The target is Regulation of nuclear pre-mRNA domain-containing protein 1B.

Target sequence: MAGFNEDALKKKLDDLNMSQQSIQTVSLWLIHHKKHAHTVVNVWYRELVTASDSRKLTFMYLANDVIQNSKKKEYNREFWELGKFLTTWGVAAG

Starting binder sequence: SVSERELRRILNIAFRAYAEKLMREGVREVTVEEALDFLLSVYPRESGLSPGEASPEQMRDIRDNAEFFVEVHKLAVQ

Here is the predicted structure of the unmutated complex.
Amino acid sequence: MAGFNEDALKKKLDDLNMSQQSIQTVSLWLIHHKKHAHTVVNVWYRELVTASDSRKLTFMYLANDVIQNSKKKEYNREFWELGKFLTTWGVAAG
Amino acid sequence: SVSERELRRILNIAFRAYAEKLMREGVREVTVEEALDFLLSVYPRESGLSPGEASPEQMRDIRDNAEFFVEVHKLAVQ
């Protein structure tokens, strides 16, 4: 299993598709690297906001799979913190 | 009530269906109660049980998933 870095993550997101196998494979890798959840969620968001609508759906499916299989701790916390940050500083909502 | 594995499967189906629906319709805001209502509409279809037959713990899990859905949808439509 390859080590974690942002370039590896971006490549996996670039190659991600809507199939259950693709989603599950990347999801398991993310769960394996849950100590990097802060970086994962921020890179995921960065790629999400510039993605086409179909790609946004794919990324939403990934986030859901991670949360359902990670026992809702590290990644759930990071998604909530990102949402709170963006709302508080007006970056996403205004 | 359904097993934990079945509940996760049902919530996954509902999440995907609702995300597709809202993105197709161009919806930019959704409330937790709207998401909860959608998840509860899928539950009997996929489980064969009424929502009233879900345990209190399962109802909390369904609501937690509705809250998560709203957060992720908000991030996606920025």

Every structure and binding outcome described here is a computed prediction, not a measurement.

Would you expect threonine in place of the binder's Phe15, with asparagine in place of Met23, to loosen its hold on the target?

Prediction: Yes, it loosens greatly. In the first helix of the starting binder, Phe15 rests against target Met60 and Asn64, and Met23 against target Asp53, Lys56 and Leu57. The variant has no reliable docked position. Smaller, polar side chains plausibly cover this surface poorly, though neither change can be blamed alone. The starting binder remains the working design.

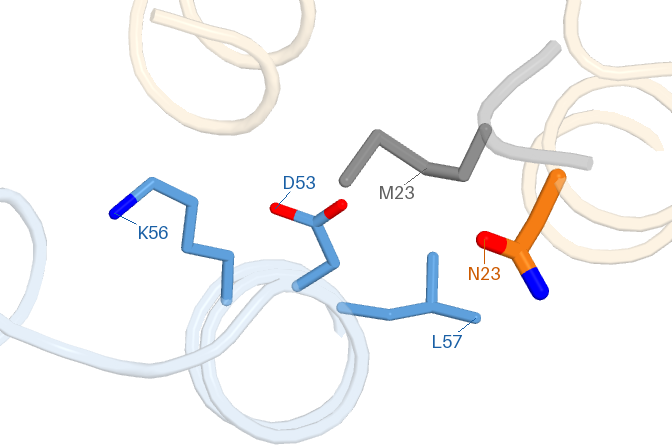
Asparagine in place of Met23 near target Asp53, Lys56 and Leu57, with the old side chain gray, the new one orange and target residues blue. Here and below, any dashes link polar atoms that lie close in one sampled model; only those that persist from model to model count as bonds in the text.

Up, down or flat: how does lysine in place of the binder's Leu75 affect binding?

Prediction: Down, sharply. Leu75, in the third helix, nestles against target Trp44, Tyr45 and Leu82. Lysine keeps Tyr45 and reaches Leu86 but loses Trp44 and Leu82. This hydrophobic patch probably suits a branched, oily side chain better than a charged one. The change is dropped.

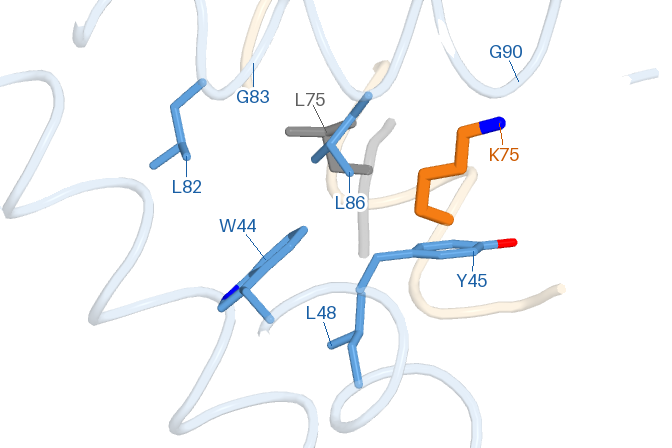
Lysine in place of Leu75, with target residues including Trp44, Tyr45, Leu82 and Leu86.

With lysine in place of Arg16 and phenylalanine in place of Glu20, would the binder hold the target more weakly or more strongly?

Prediction: Probably neither. Like arginine, Lys16 lies against target Tyr61, and it adds a backbone hydrogen bond there. Glu20 contacts target Leu57 and hydrogen-bonds to Tyr61, whereas phenylalanine only grazes them. Binder Met23 also loses target Leu57. The glutamate's hydrogen bond seems dispensable, unless the changes offset each other. Neither is kept.

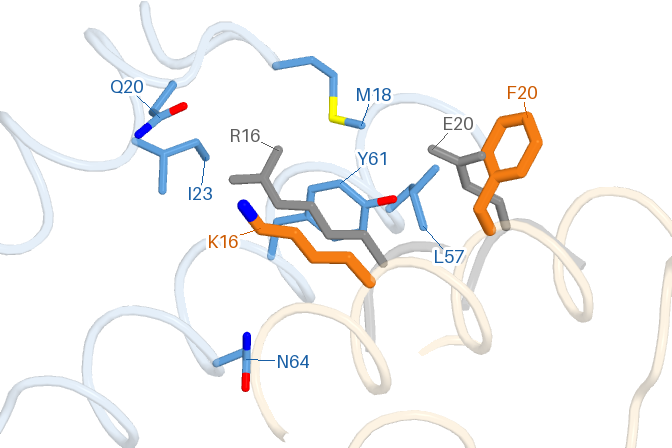
Lysine in place of Arg16 and phenylalanine in place of Glu20, with target residues including Leu57 and Tyr61.

Would threonine in place of the binder's Ser47, with serine in place of Lys74, loosen its grip?

Prediction: No, the grip is about the same. Position 47, in the second helix, makes no lasting target contact with either side chain. Lys74 only brushes target Thr87, and serine makes no consistent contact. Binder Gln78 gains a hydrogen bond to target Tyr45, to no evident benefit. Both changed positions appear peripheral, and the working design stays as it is.

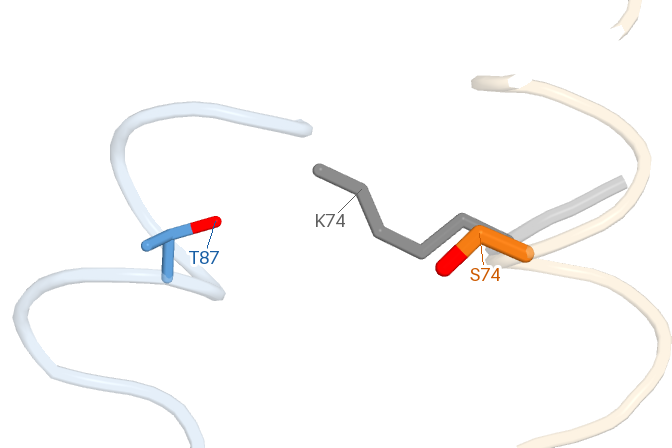
Serine in place of Lys74, with target Thr87.

Does leucine in place of the binder's Ala76 send binding up or down, or leave it flat?

Prediction: Down, by a wide margin. Ala76, late in the third helix, fits against target Leu48 and Met60 while its backbone hydrogen-bonds to Lys56. Leucine touches Lys56 and Met60 but loses Leu48 and that bond. Binder Met23, Phe68 and Val72 also lose target Leu57, Ala63 and Trp44, respectively.

Binder Arg8 and Asn12 gain hydrogen bonds to target Gln68 and Asp65, although Arg8 now nears the similarly charged target Lys72. The extra bulk likely keeps the helices from seating closely, and alanine stays.

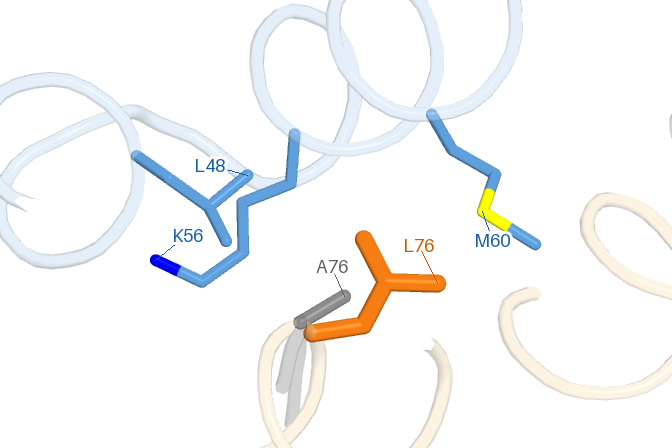
Leucine in place of Ala76, with target Leu48, Lys56 and Met60.

Would a variant with histidine in place of Leu75 bind more weakly than the working design, or more strongly?

Prediction: Much more weakly. Histidine retains target Tyr45 but gives up Trp44 and Leu82, just as lysine does. That two differently shaped polar residues lose the same partners suggests this patch needs a nonpolar occupant. Leucine stays.

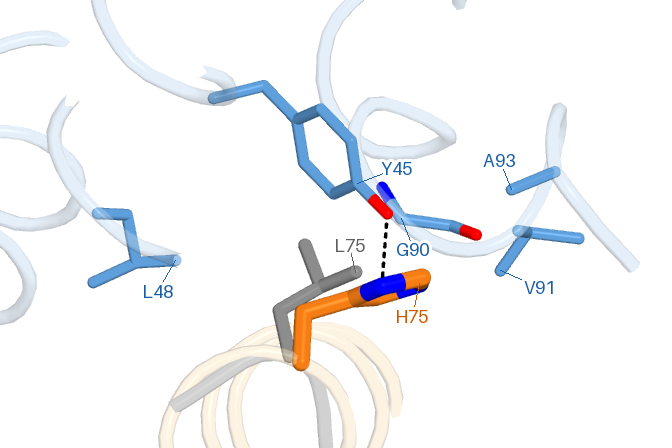
Histidine in place of Leu75, with the old binder overlaid on the new pose and target residues including Tyr45 and Leu48.

Would you expect methionine in place of the binder's Arg16 to loosen its hold?

Prediction: No, the hold is essentially unchanged. Methionine takes over arginine's contact with target Tyr61 and adds a backbone hydrogen bond to it. A flexible chain lying against the ring seems sufficient, with or without a positive charge. The change is not adopted.

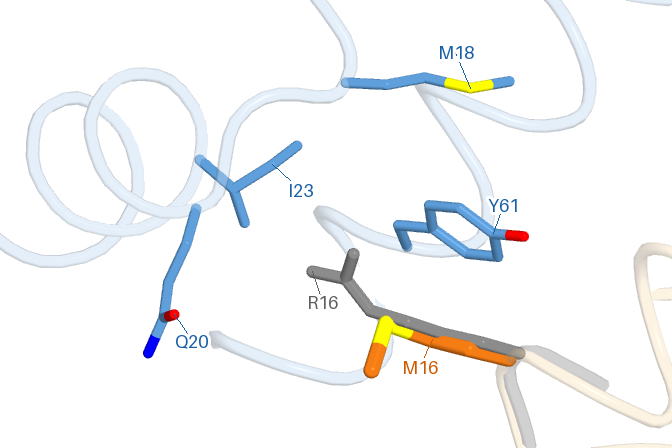
Methionine in place of Arg16, with target Met18, Gln20, Ile23 and Tyr61.

Up, down or flat: what does leucine in place of the binder's Phe15, with lysine in place of Glu20, do to binding?

Prediction: Down, steeply. Phe15 ordinarily covers target Met60 and Asn64, and Glu20 meets target Leu57 and Tyr61, but this variant cannot be placed on the target with confidence. Both variants lacking Phe15 fare badly, which hints that its broad ring matters. Each carries a second change, however, and here the charge reversal could be responsible. Both changes are discarded.

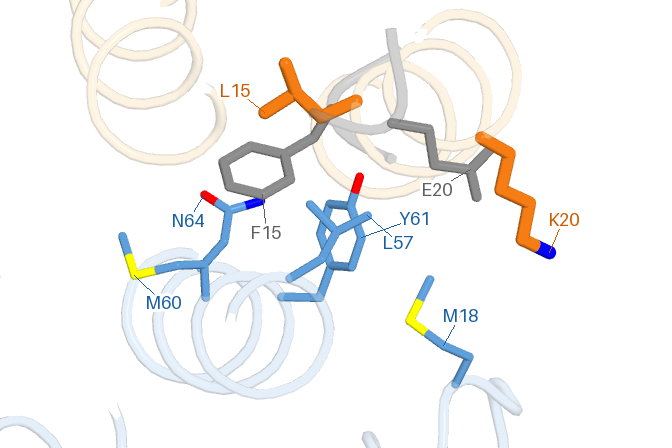
Leucine in place of Phe15 and lysine in place of Glu20, with target residues including Leu57, Met60, Tyr61 and Asn64.

Would glutamine in place of the binder's Arg16 make binding weaker or stronger?

Prediction: Probably neither; the two are roughly equal. Glutamine leans on target Tyr61 as arginine does. Charged, oily and neutral polar residues are all tolerated here, perhaps because each offers a stretch of carbon chain to the ring. The working design keeps arginine.

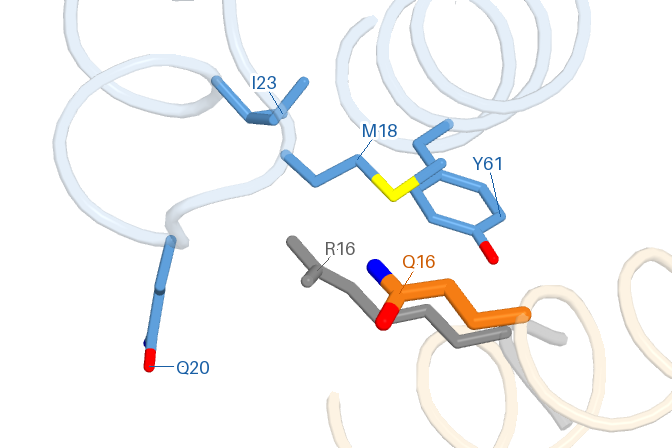
Glutamine in place of Arg16, with target Met18, Gln20, Ile23 and Tyr61.

Would threonine in place of the binder's Asn12, with phenylalanine in place of His73, loosen its hold?

Prediction: No, it tightens. In the first helix, threonine preserves asparagine's hydrogen bond to target Asn64. In the third, His73 scarcely reaches target Met60, whereas phenylalanine settles against it. Aromatic rings pair well with methionine, making this a plausible source of the gain, but the changes are not tested separately. Both enter the working design.

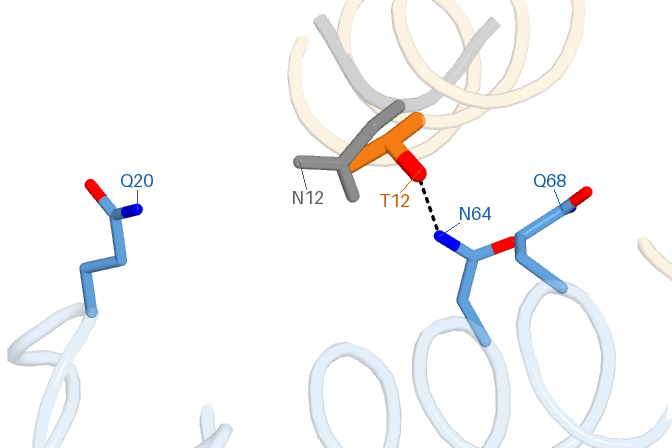
Threonine in place of Asn12, with target Gln20, Asn64 and Gln68.

Up, down or flat: how does serine in place of the binder's Arg8 affect binding?

Prediction: Down, a long way. Arg8, early in the first helix, lies against target Gln68, close to the positive charge of target Lys71. Serine removes that potential repulsion but hardly touches Gln68, and the binder shifts on the target. Contact with Gln68 may help hold this end of the helix in position. The change is dropped.

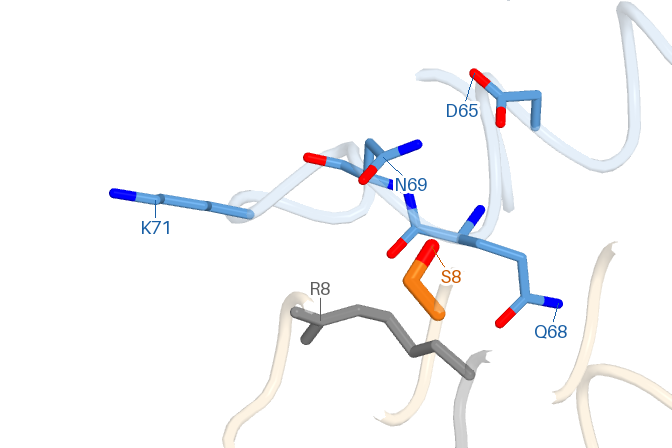
Serine in place of Arg8, with target Asp65, Gln68, Asn69 and Lys71.

With lysine in place of Ala19, would the binder be weaker than the working design, or stronger?

Prediction: Far weaker. Ala19 sets its methyl group against target Met60, while the lysine variant finds no dependable binding position. A long, charged side chain probably cannot fit where the first helix approaches this nonpolar residue so closely. Alanine stays.

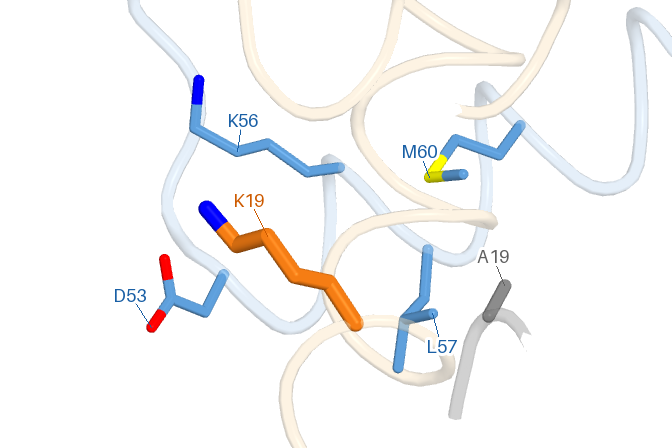
Lysine in place of Ala19, overlaid on the earlier design's pose, with target Asp53, Lys56, Leu57 and Met60.

Would you expect tryptophan in place of the binder's Leu11 to loosen its grip?

Prediction: Yes, severely. Leu11 only skims target Gln68, yet with tryptophan no convincing complex emerges. So light a contact does not explain the loss; the large ring might crowd the interface or disturb the binder's own fold. Leucine is retained.

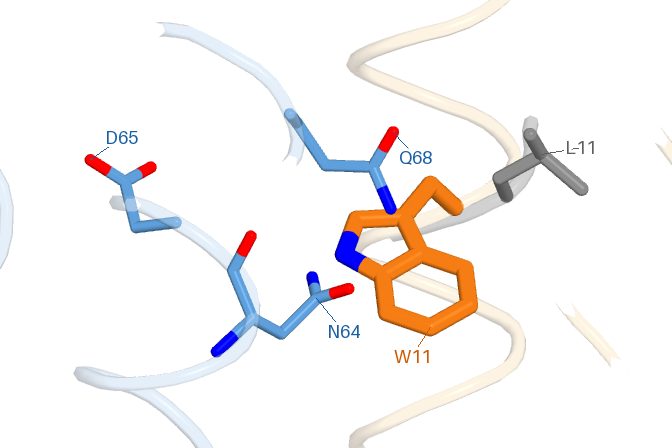
Tryptophan in place of Leu11, overlaid on the earlier design's pose, with target Asn64, Asp65 and Gln68.

Does leucine in place of the binder's Glu71 move binding up or down, or leave it flat?

Prediction: Up. Glu71, in the third helix, makes only glancing contact with target Gly83. Leucine lies against target Phe79 and Trp80, and binder Glu67 picks up contact with Trp80, although binder Phe68 loses target Asn64. Exchanging a charge for a hydrocarbon beside these aromatic rings likely extends the hydrophobic interface. Leu71 joins the working design.

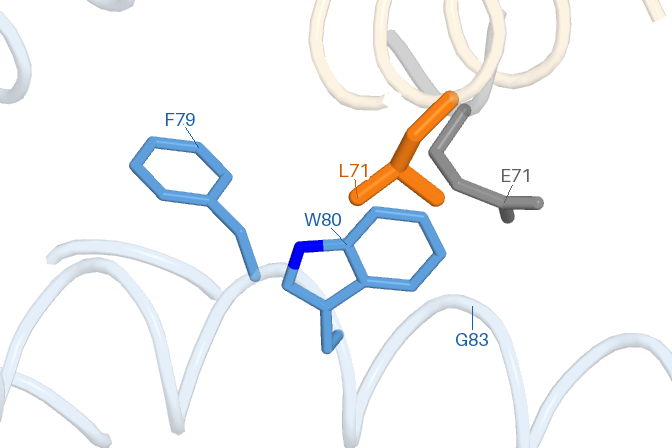
Leucine in place of Glu71, with target Phe79, Trp80 and Gly83.

Would glutamine in place of both Arg16 and Ala19 make the binder weaker or stronger?

Prediction: Much weaker. Gln16 keeps arginine's contact and backbone hydrogen bond with target Tyr61, Gln19 still touches target Met60, and binder Arg8 gains a hydrogen bond to target Gln68. These contacts do not account for the drop. Since Gln16 alone makes little difference in an earlier design, suspicion falls on Gln19, which, like lysine, is larger and more polar than alanine. Neither change is kept.

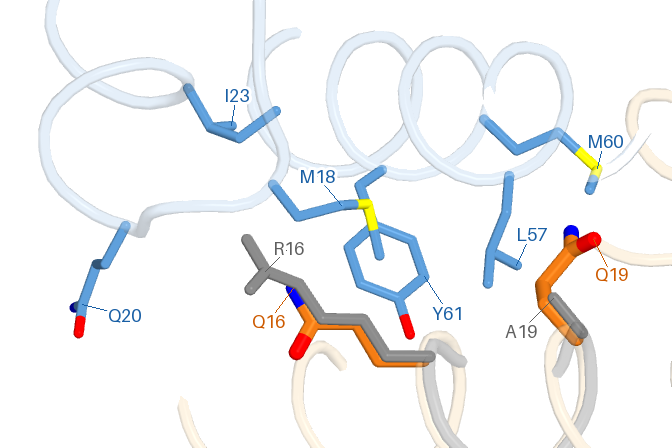
Glutamine in place of Arg16 and Ala19, with target residues including Leu57, Met60 and Tyr61.

Would threonine in place of the binder's Arg8 loosen its hold?

Prediction: No, the hold is much the same. Threonine maintains arginine's contact with target Gln68. Its extra methyl group may supply the contact that serine lacks, although serine is tested before Leu71 is introduced. Arginine's length and charge appear unnecessary, but with no gain, the working design stands.

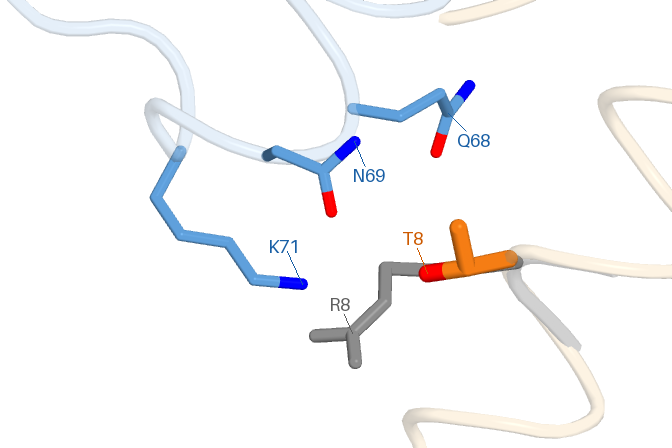
Threonine in place of Arg8, with target Gln68, Asn69 and Lys71.

The best design overall carries threonine in place of Asn12, leucine in place of Glu71 and phenylalanine in place of His73. It is predicted to bind far better than the starting binder, through a confidently modelled interface.

Final binder sequence: SVSERELRRILTIAFRAYAEKLMREGVREVTVEEALDFLLSVYPRESGLSPGEASPEQMRDIRDNAEFFVLVFKLAVQ

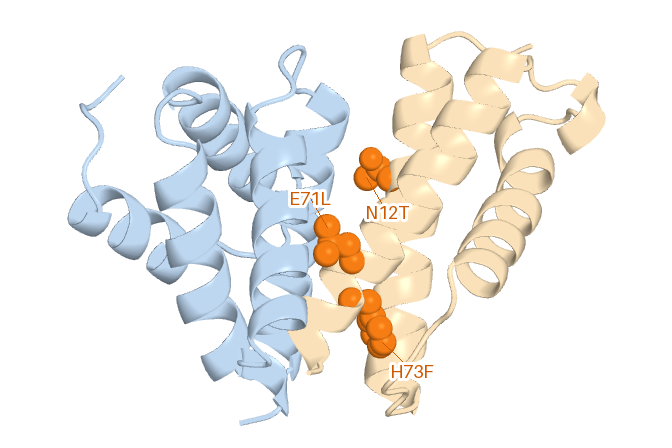
The whole final complex, with the target pale blue, the binder pale orange and side chains that differ from the start as orange spheres.

What does this target want from a binder? The predictions favor two helices lying closely against a largely hydrophobic surface. On the binder's third helix, they favor leucine at 75 against target Trp44, Tyr45 and Leu82, and leucine at 71 against target Phe79 and Trp80. Target Met60 is surrounded by binder Phe15, Ala19, Val72, Phe73 and Ala76, with alanine preferred at 19 and 76. Support for Phe15, Met23 and Phe73 comes only from paired changes, while Phe68 and Val72 contribute nonpolar contacts but are never varied.

At the polar edge, the modelled interface suits a hydrogen-bonding side chain at binder position 12, facing target Asn64, and one at 8 that stays against target Gln68, as arginine and threonine do. Position 16 accepts varied flexible side chains, and 47 and 74 seem to matter little. The predictions argue against polar or charged residues at 75, larger residues at 19 and 76, tryptophan at 11 and serine at 8.